Fitting a nanobody to a bacterial CoA-binding protein, one change at a time

The target here is a CoA-binding protein from a Spirochaetota bacterium, and the binder is a nanobody, a single antibody domain of 121 residues. Everything below is computed, not measured: a structure prediction model supplied the poses, and its confidence in the interface was used to infer what each sequence change did. Whether any of these proteins binds in reality is unknown.

Both chains are numbered sequentially from their first residue, so the nanobody numbers do not follow an antibody scheme.

Target sequence: MENLIRDYLIGKTFAVVGASRNPSKFGYQVFRNLLMRGKTVYPINPNIDEIDGIKVYKSIIEIPEVPFGAHFIVPPTVTEKVLEDVIKKGINYVWMQPGSESKRAIELCKNNGINVIYNRCILQIPV

Starting nanobody: EVQLVESGGGTVQPGGSLRLSCEVSGTLSNVLRFGWDRQAPGKQRELVATISPDGKTNYADSVKGRFAISRDKDKNTVYLEMNNLKPEDTAVYYCDVLRRLDRPGRYDLSWGQGTQVTVSS

Backbone model:
């Protein structure tokens, strides 16, 4: 797990699934955390158009490149659905924040050769 | 390069007020928003408030109704008015600026060295 986290954090481009406009929600905090790390960030949320003036994409498919990784801050059933887009897009790293994972979602990653991080909060790792 | 210098911190009693200032200098092209965040000892850094160039504001739930962010465009200064301060507001407060770079998904978030706010009886 620690080697996967290190490899993930070396990556430069990320989709953030469940990005939020509300500064008190983890979806905003994780999005901001990745910006603080100097990453290229593509927020994904079908219900909003922008966060802090940053364009929000309706789906992973719409991103104009293949991100290195996808970060999940959504309910597990949403994680499972959006993972279909992760697979189609060709994204090889996934981090499921606490509360976004399910046994099915983790198995789907493993069965498709996707490196999966779960049971860890990126906010607890120094920037 | 963007440089931010925070000031106006200090020690106040519960219920007191403070005004933080942030002087912003350097390259300010493509600014998406200015903000204040804070970090208490042993806690995660959290956003407090933002203001867009056109004046739209956003606040964390914990400070809504008590804090007000504003900007003096002529002085390139961002303010945080903090009222009805509580011990849980004790933290180092950082001013930040978010700018769009030349490619999609590319942004720069810069912040200063911070200013200490202590709320104690």

In the starting model, the nanobody sat over a surface that mixes greasy and charged patches. Its long third loop (CDR3) did much of the work. Leu98 and Tyr107 lay against the target's Ile54, with Tyr107 also touching Leu35, while Leu109 rested on the target's Arg32. Gly105 paired backbone to backbone with the target's Val41, and the backbone of Pro104 hydrogen-bonded to Tyr42. Asp96 and the framework residue Asp37 both formed salt bridges with the target's Arg32. In the first loop, Leu32 touched Gly53 and Ile54, and Arg33 formed a salt bridge with Asp52. Asn58, in the second loop, reached the backbone of the target's Arg21 and lay against Pro23. Framework residues filled in the edges, notably Leu47 against Pro23, Tyr28 and Arg32.

The first variant was p.Ser52Arg, in the second loop. Checked in silico, it looked like a wash, and the starting design stayed the working design. Ser52 had no steady contact with the target. Arg52 formed a salt bridge with the target's Glu50 and lay along Asp52. The opposite charges suit each other, but Arg33 was already paired with Asp52, which may be why a second arginine added little.

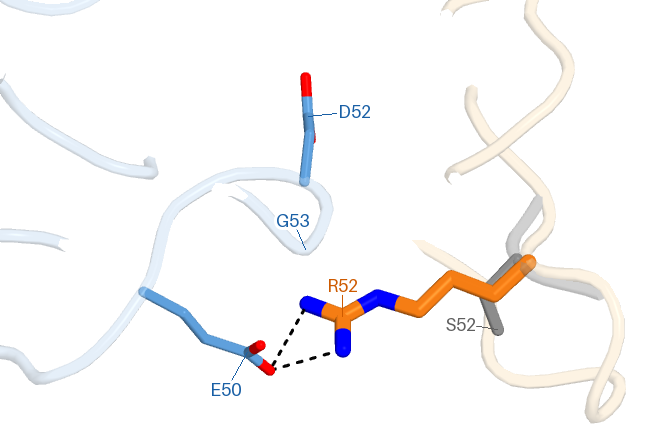
Close-up of p.Ser52Arg, with the old side chain in gray, the new one in orange and the target's Glu50, Asp52 and Gly53 in blue. Dashes in these pictures mark polar contacts in a single prediction; only those that persist from model to model count as bonds in the text.

Next, consider p.Asn58Gly + p.Gly105Gln. Relative to the working design, the predicted affinity was far lower, and the pair was dropped. Asn58 had held the backbone of the target's Arg21 and touched Pro23, while Gly105 had paired with Val41's backbone. The model could not place the new complex reliably, so there are no new contacts to interpret, and the two substitutions cannot be told apart here.

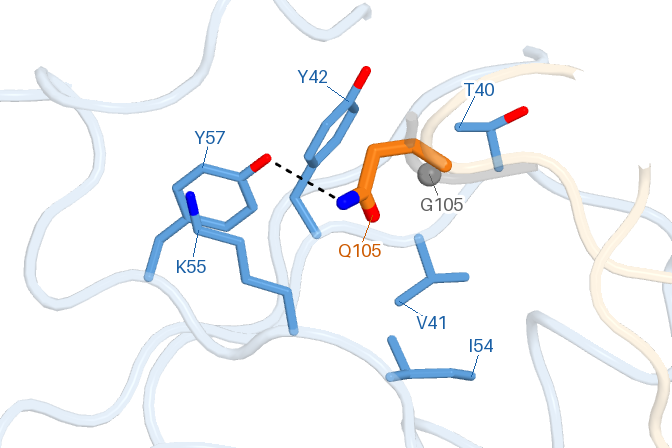
Close-up of p.Gly105Gln, shown with the target's Thr40, Val41, Tyr42, Ile54, Lys55 and Tyr57.

Variant p.Leu98Asn was predicted to behave as a badly compromised binder, so the working design was unchanged. Leu98 had rested against the target's Ile54, and with asparagine there the model lost its grip on the pose. A likely reason is polarity: asparagine is a poor partner for a greasy isoleucine.

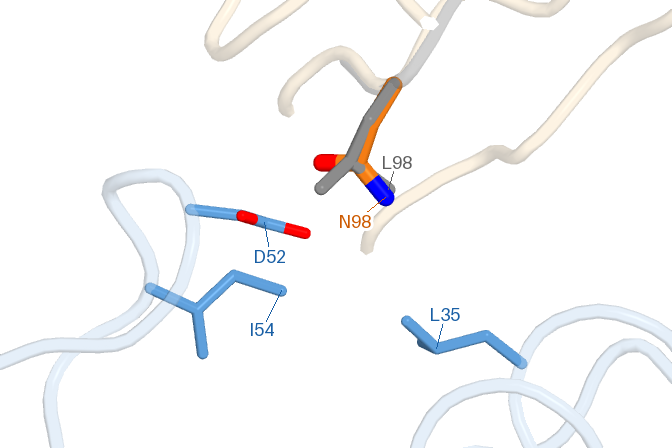
Close-up of p.Leu98Asn, laid onto the earlier design's pose, with the target's Leu35, Asp52 and Ile54.

p.Leu32Met + p.Arg106Met changed the first and third loops together. Checked in silico, the pair looked like a large downgrade and was not kept. Leu32 had touched the target's Gly53 and Ile54, and Arg106 had lain against Thr40. No trustworthy pose came back, so the contacts do not explain the loss or say which methionine mattered more.

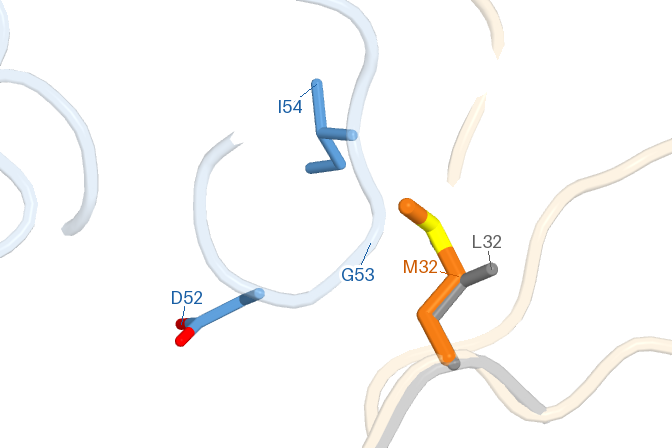
Close-up of p.Leu32Met, laid onto the earlier design's pose, with the target's Asp52, Gly53 and Ile54.

Consider p.Gly105Arg, a single change at the tip of the third loop. Its predicted affinity was lower than that of the working design, which stayed in place. Gly105 had paired backbone to backbone with the target's Val41. Arg105 touched Tyr42 and Pro64 instead, but that pairing disappeared, as did the neighboring backbone hydrogen bond from Pro104 to Tyr42. The bulk of arginine probably left too little room for the loop to lie close.

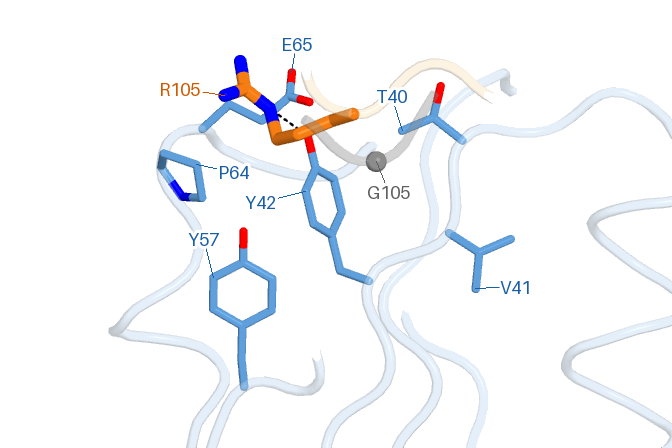
Close-up of p.Gly105Arg, with the target's Thr40, Val41, Tyr42, Tyr57, Pro64 and Glu65.

Variant p.Leu98Tyr returned to the spot facing the target's Ile54, and was modelled as a severely compromised binder. The working design kept its leucine. Again the model offered no dependable pose. Tyrosine is much larger than leucine and carries a polar hydroxyl, so it may simply not fit where leucine had rested.

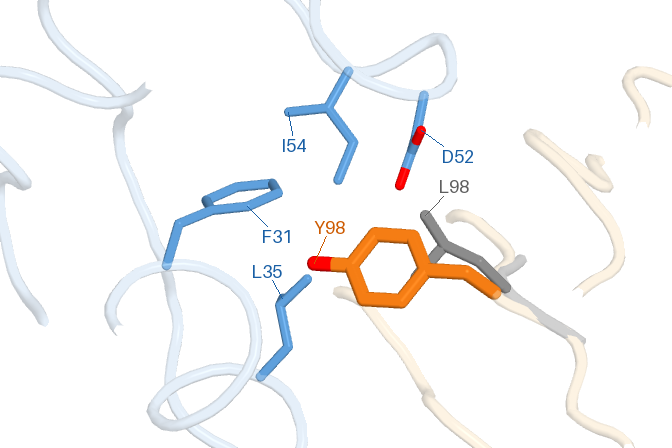
Close-up of p.Leu98Tyr, laid onto the earlier design's pose, with the target's Phe31, Leu35, Asp52 and Ile54.

p.Tyr107Leu, also in the third loop, looked in silico like a large downgrade and was set aside. Tyr107 had spanned the target's Leu35 and Ile54. Leucine is greasy too, but it has no aromatic ring and covers less surface, which may be why the predicted pose became unreliable.

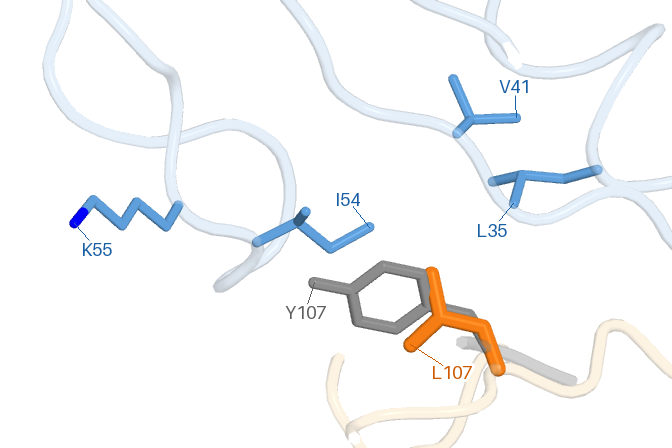
Close-up of p.Tyr107Leu, with the target's Leu35, Val41, Ile54 and Lys55.

Consider p.Arg33Ile + p.Leu98Ile. Relative to the working design, the predicted affinity was raised, and the pair became the new working design. Arg33 had bridged to the target's Asp52 but also sat near Arg32, a like charge. Ile33 kept only a loose contact with Asp52. Ile98 touched Leu35 as well as Ile54, Leu109 gained contact with Leu35, and Tyr107 now hydrogen-bonded to Lys55's backbone. The backbone bonds to Tyr42 and Val41 were lost. Relief from the clash of charges is one plausible reason, but the two changes were never separated.

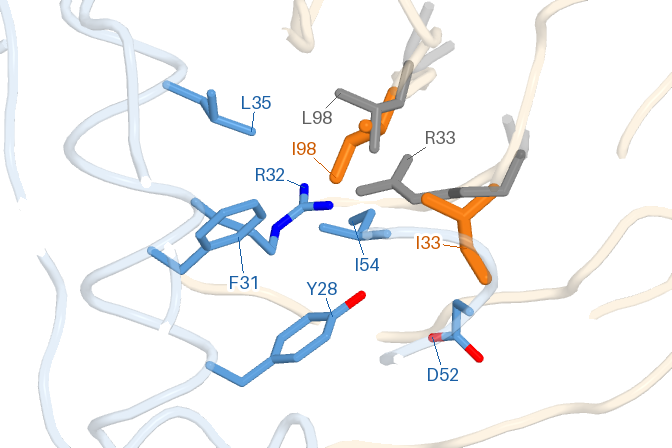
Close-up of p.Arg33Ile + p.Leu98Ile, with the target's Tyr28, Phe31, Arg32, Leu35, Asp52 and Ile54.

Variant p.Asp96Arg + p.Leu109Pro was predicted to be a severely compromised binder, and was not carried forward. Asp96 had formed a salt bridge with the target's Arg32, and Leu109 had covered Arg32, Leu35 and Met36. The new pose could not be trusted. Placing an arginine opposite an arginine swaps attraction for repulsion, a likely contributor, though the proline may have done harm as well.

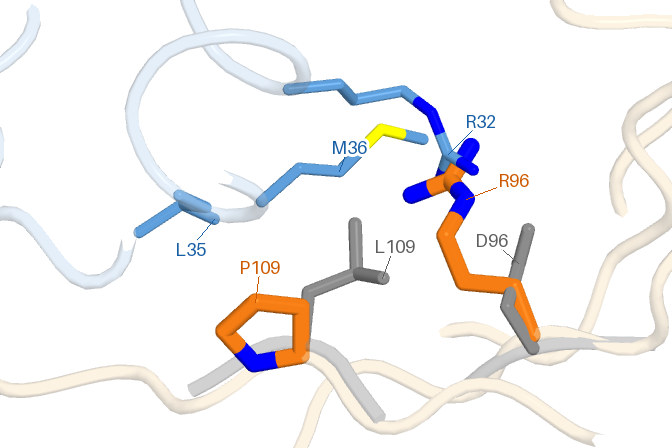
Close-up of p.Asp96Arg + p.Leu109Pro, laid onto the earlier design's pose, with the target's Arg32, Leu35 and Met36.

p.Ile98Val trimmed a single carbon from the third loop. Checked in silico, it looked like a large downgrade, and Ile98 stayed. Valine still touched the target's Leu35 but no longer met Ile54, and Leu109 lost its contact with Arg32. The shorter side chain probably fell short of Ile54, although the predicted drop seems big for so small a cut.

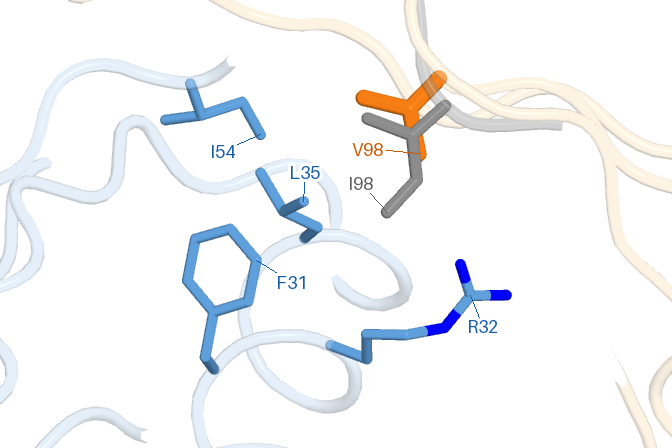
Close-up of p.Ile98Val, with the target's Phe31, Arg32, Leu35 and Ile54.

Consider p.Tyr107Arg. Its predicted affinity was far below that of the working design, which was retained. Tyr107 had touched the target's Leu35 and Ile54 and hydrogen-bonded to the backbone of Lys55. With arginine the model gave no reliable pose. A positive charge suits neither the greasy pair nor the nearby lysine, which fits the result.

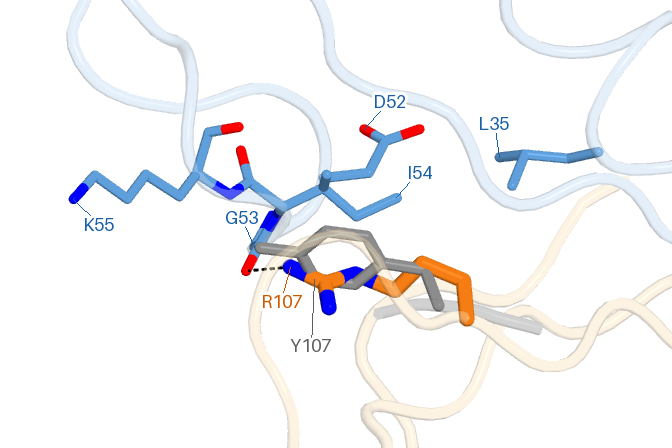
Close-up of p.Tyr107Arg, with the target's Leu35, Asp52, Gly53, Ile54 and Lys55.

Variant p.Asn58Gly, this time on its own, was predicted to behave as a weaker binder than the working design, so Asn58 remained. Asn58 had lain against the target's Pro23, and glycine made only a faint contact there. With no side chain, glycine has little to offer.

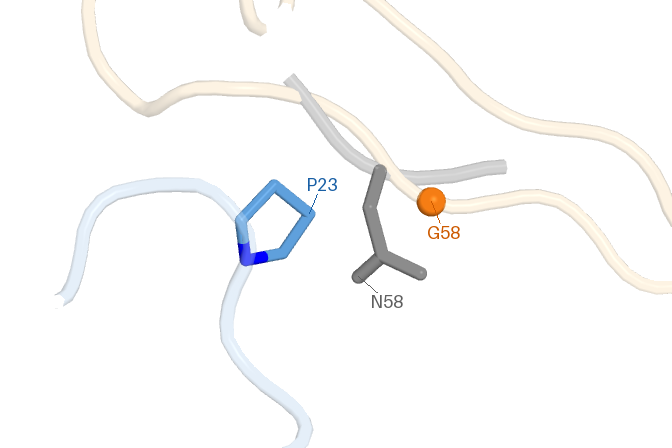
Close-up of p.Asn58Gly, with the target's Pro23.

p.Ile98Leu + p.Tyr107Leu looked in silico like a large downgrade and was discarded. Leu98 kept the target's Leu35 but lost Ile54. Leu107 still touched both residues but lost the hydrogen bond to Lys55's backbone. The whole pose shifted, taking Leu47 away from Arg32 and Arg106 away from Thr40. The pair alone does not show which leucine was responsible.

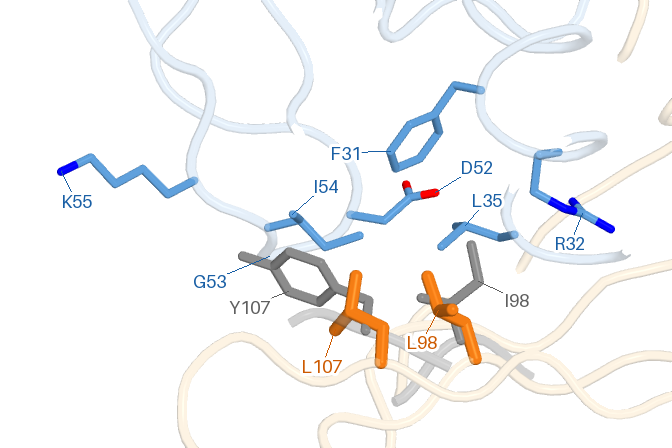
Close-up of p.Ile98Leu + p.Tyr107Leu, with the target's Phe31, Arg32, Leu35, Asp52, Gly53, Ile54 and Lys55.

Consider p.Tyr107Leu alone, now in the newer background. Relative to the working design, the predicted affinity was again far lower, and Tyr107 was kept. Leu107 touched the target's Phe31, Leu35 and Ile54, so greasy contact was not lacking. What went missing was the hydrogen bond to Lys55's backbone, along with one from Arg100 to Gly53's backbone. Leucine cannot replace tyrosine's polar hydroxyl or its ring, which may account for the drop.

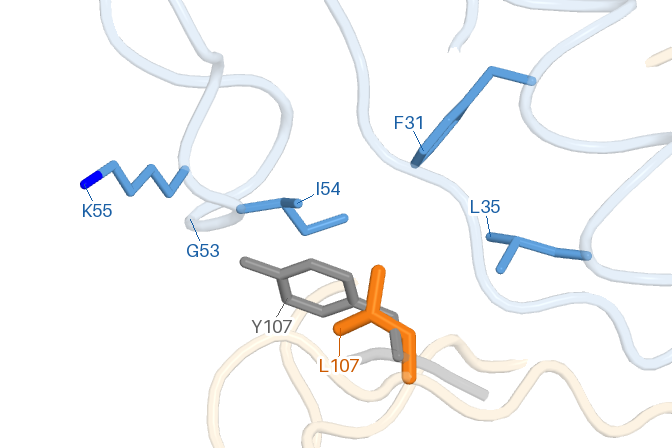
Close-up of p.Tyr107Leu in the newer background, with the target's Phe31, Leu35, Gly53, Ile54 and Lys55.

Variant p.Leu109Phe was predicted to be an improved binder and became the working design. Phe109 touched the same target residues as Leu109 had: Arg32, Leu35 and Met36. The backbone bonds from Pro104 to Tyr42 and between Gly105 and Val41 returned, while Ile98 let go of Leu35 and Tyr107 lost its bond to Lys55. The broader aromatic side chain probably covers this patch more fully.

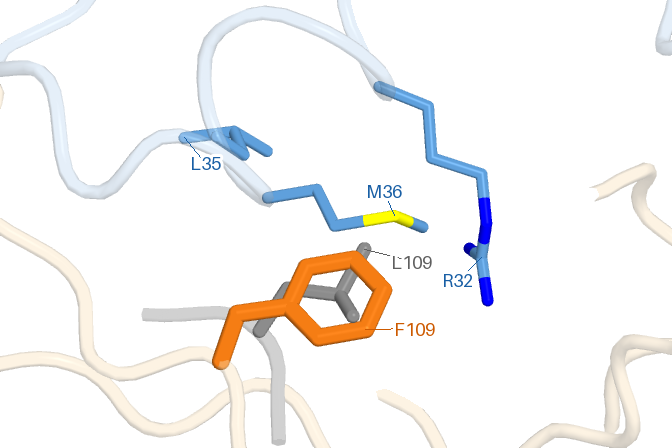
Close-up of p.Leu109Phe, with the target's Arg32, Leu35 and Met36.

p.Ile33Asn went back to the first loop. Checked in silico, it looked like an upgrade and was carried forward. Ile33 had only rested against the target's Asp52, whereas the side chain of Asn33 hydrogen-bonded to that residue's backbone. Asn58 also gained a hydrogen bond to Asp52, while Leu32 lost its touch on Ile54. A polar side chain likely suits this polar spot better than a greasy one.

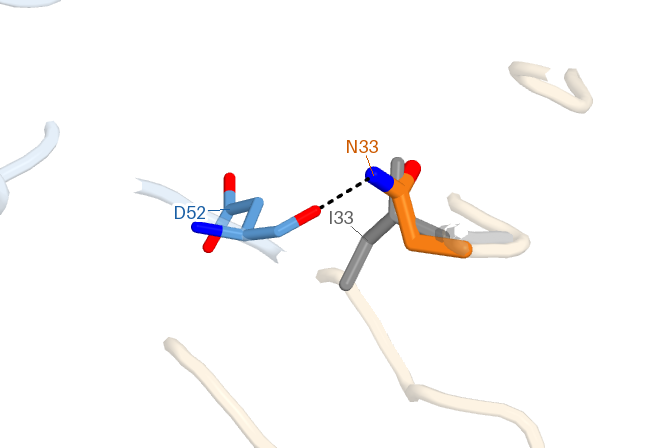
Close-up of p.Ile33Asn, with the target's Asp52.

Consider p.Ser52Arg once more, now beside Asn33. This time the predicted affinity was raised, and Arg52 joined the working design. It made the same contacts as in the starting background, a salt bridge with the target's Glu50 and contact with Asp52, while Thr50 gained a hydrogen bond to Asp52. With Arg33 gone, the new arginine no longer shared Asp52 with another positive charge, which may explain the different result.

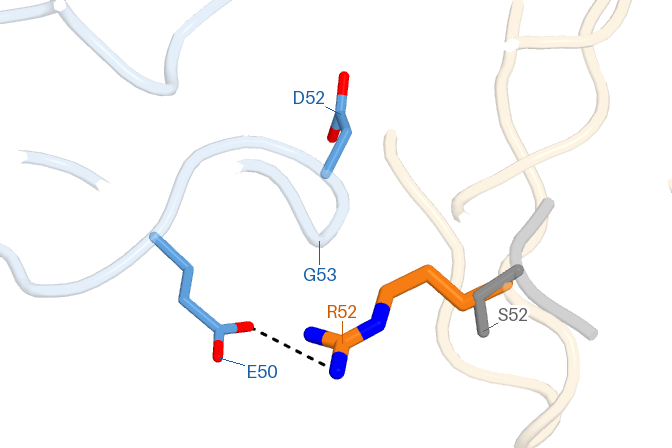
Close-up of p.Ser52Arg in the newer background, with the target's Glu50, Asp52 and Gly53.

Variant p.Tyr107Asp was predicted to be a compromised binder, and the working design stood. Asp107 made only weak contact with the target's Leu35 and Ile54. Arg103 picked up a salt bridge with Glu65, and Pro104 moved onto Lys55 but gave up Tyr42 and Pro64. A small charged side chain is a poor match for a greasy pair, and the new salt bridge evidently did not make up for it.

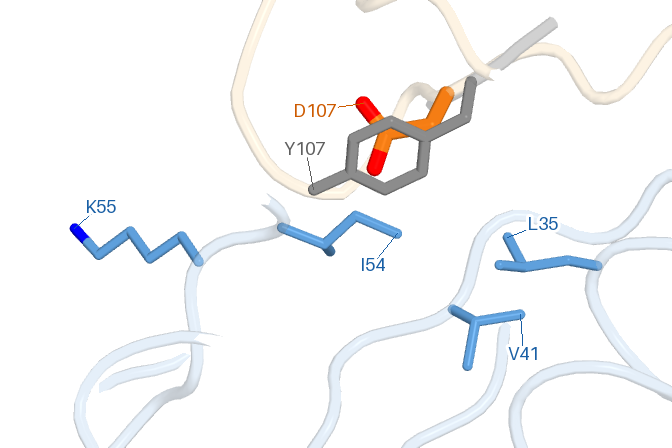
Close-up of p.Tyr107Asp, with the target's Leu35, Val41, Ile54 and Lys55.

The best design overall was therefore the one carrying p.Arg33Asn + p.Ser52Arg + p.Leu98Ile + p.Leu109Phe relative to the start, and its predicted affinity was far higher than the starting nanobody's.

Best design: EVQLVESGGGTVQPGGSLRLSCEVSGTLSNVLNFGWDRQAPGKQRELVATIRPDGKTNYADSVKGRFAISRDKDKNTVYLEMNNLKPEDTAVYYCDVIRRLDRPGRYDFSWGQGTQVTVSS

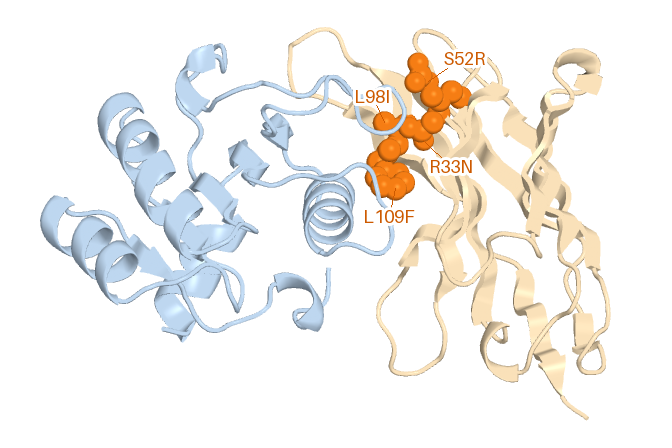
The whole complex, with the target in pale blue, the nanobody in pale orange and the side chains that differ from the start as orange spheres.

What do the predictions favor in a binder for this target? The greasy patch around the target's Leu35 and Ile54 wants Tyr107: leucine, arginine and aspartate all scored worse. Position 98 wants a mid-sized greasy side chain. Leucine served in the start and isoleucine in the best design, while asparagine, tyrosine and valine all fell far behind. At 109, phenylalanine over Arg32, Leu35 and Met36 was favored over leucine.

The acidic stretch at Glu50 and Asp52 favors Arg52, provided its surroundings allow it, and Asn33 beside it. Asn58 is worth keeping for its reach to Arg21, Pro23 and Asp52, and Gly105 for its closeness to Val41, where arginine cost affinity in the model. The target's Arg32 is met by Asp37 and Asp96. Keeping those acids makes sense by charge, though Asp96 was only tested alongside another change and Asp37 not at all. Leu32 and Arg106 were likewise changed only together, so their separate value remains open. Above all, the predictions advise against polar or charged side chains facing Leu35 and Ile54, and against bulk where the third loop runs close to Val41.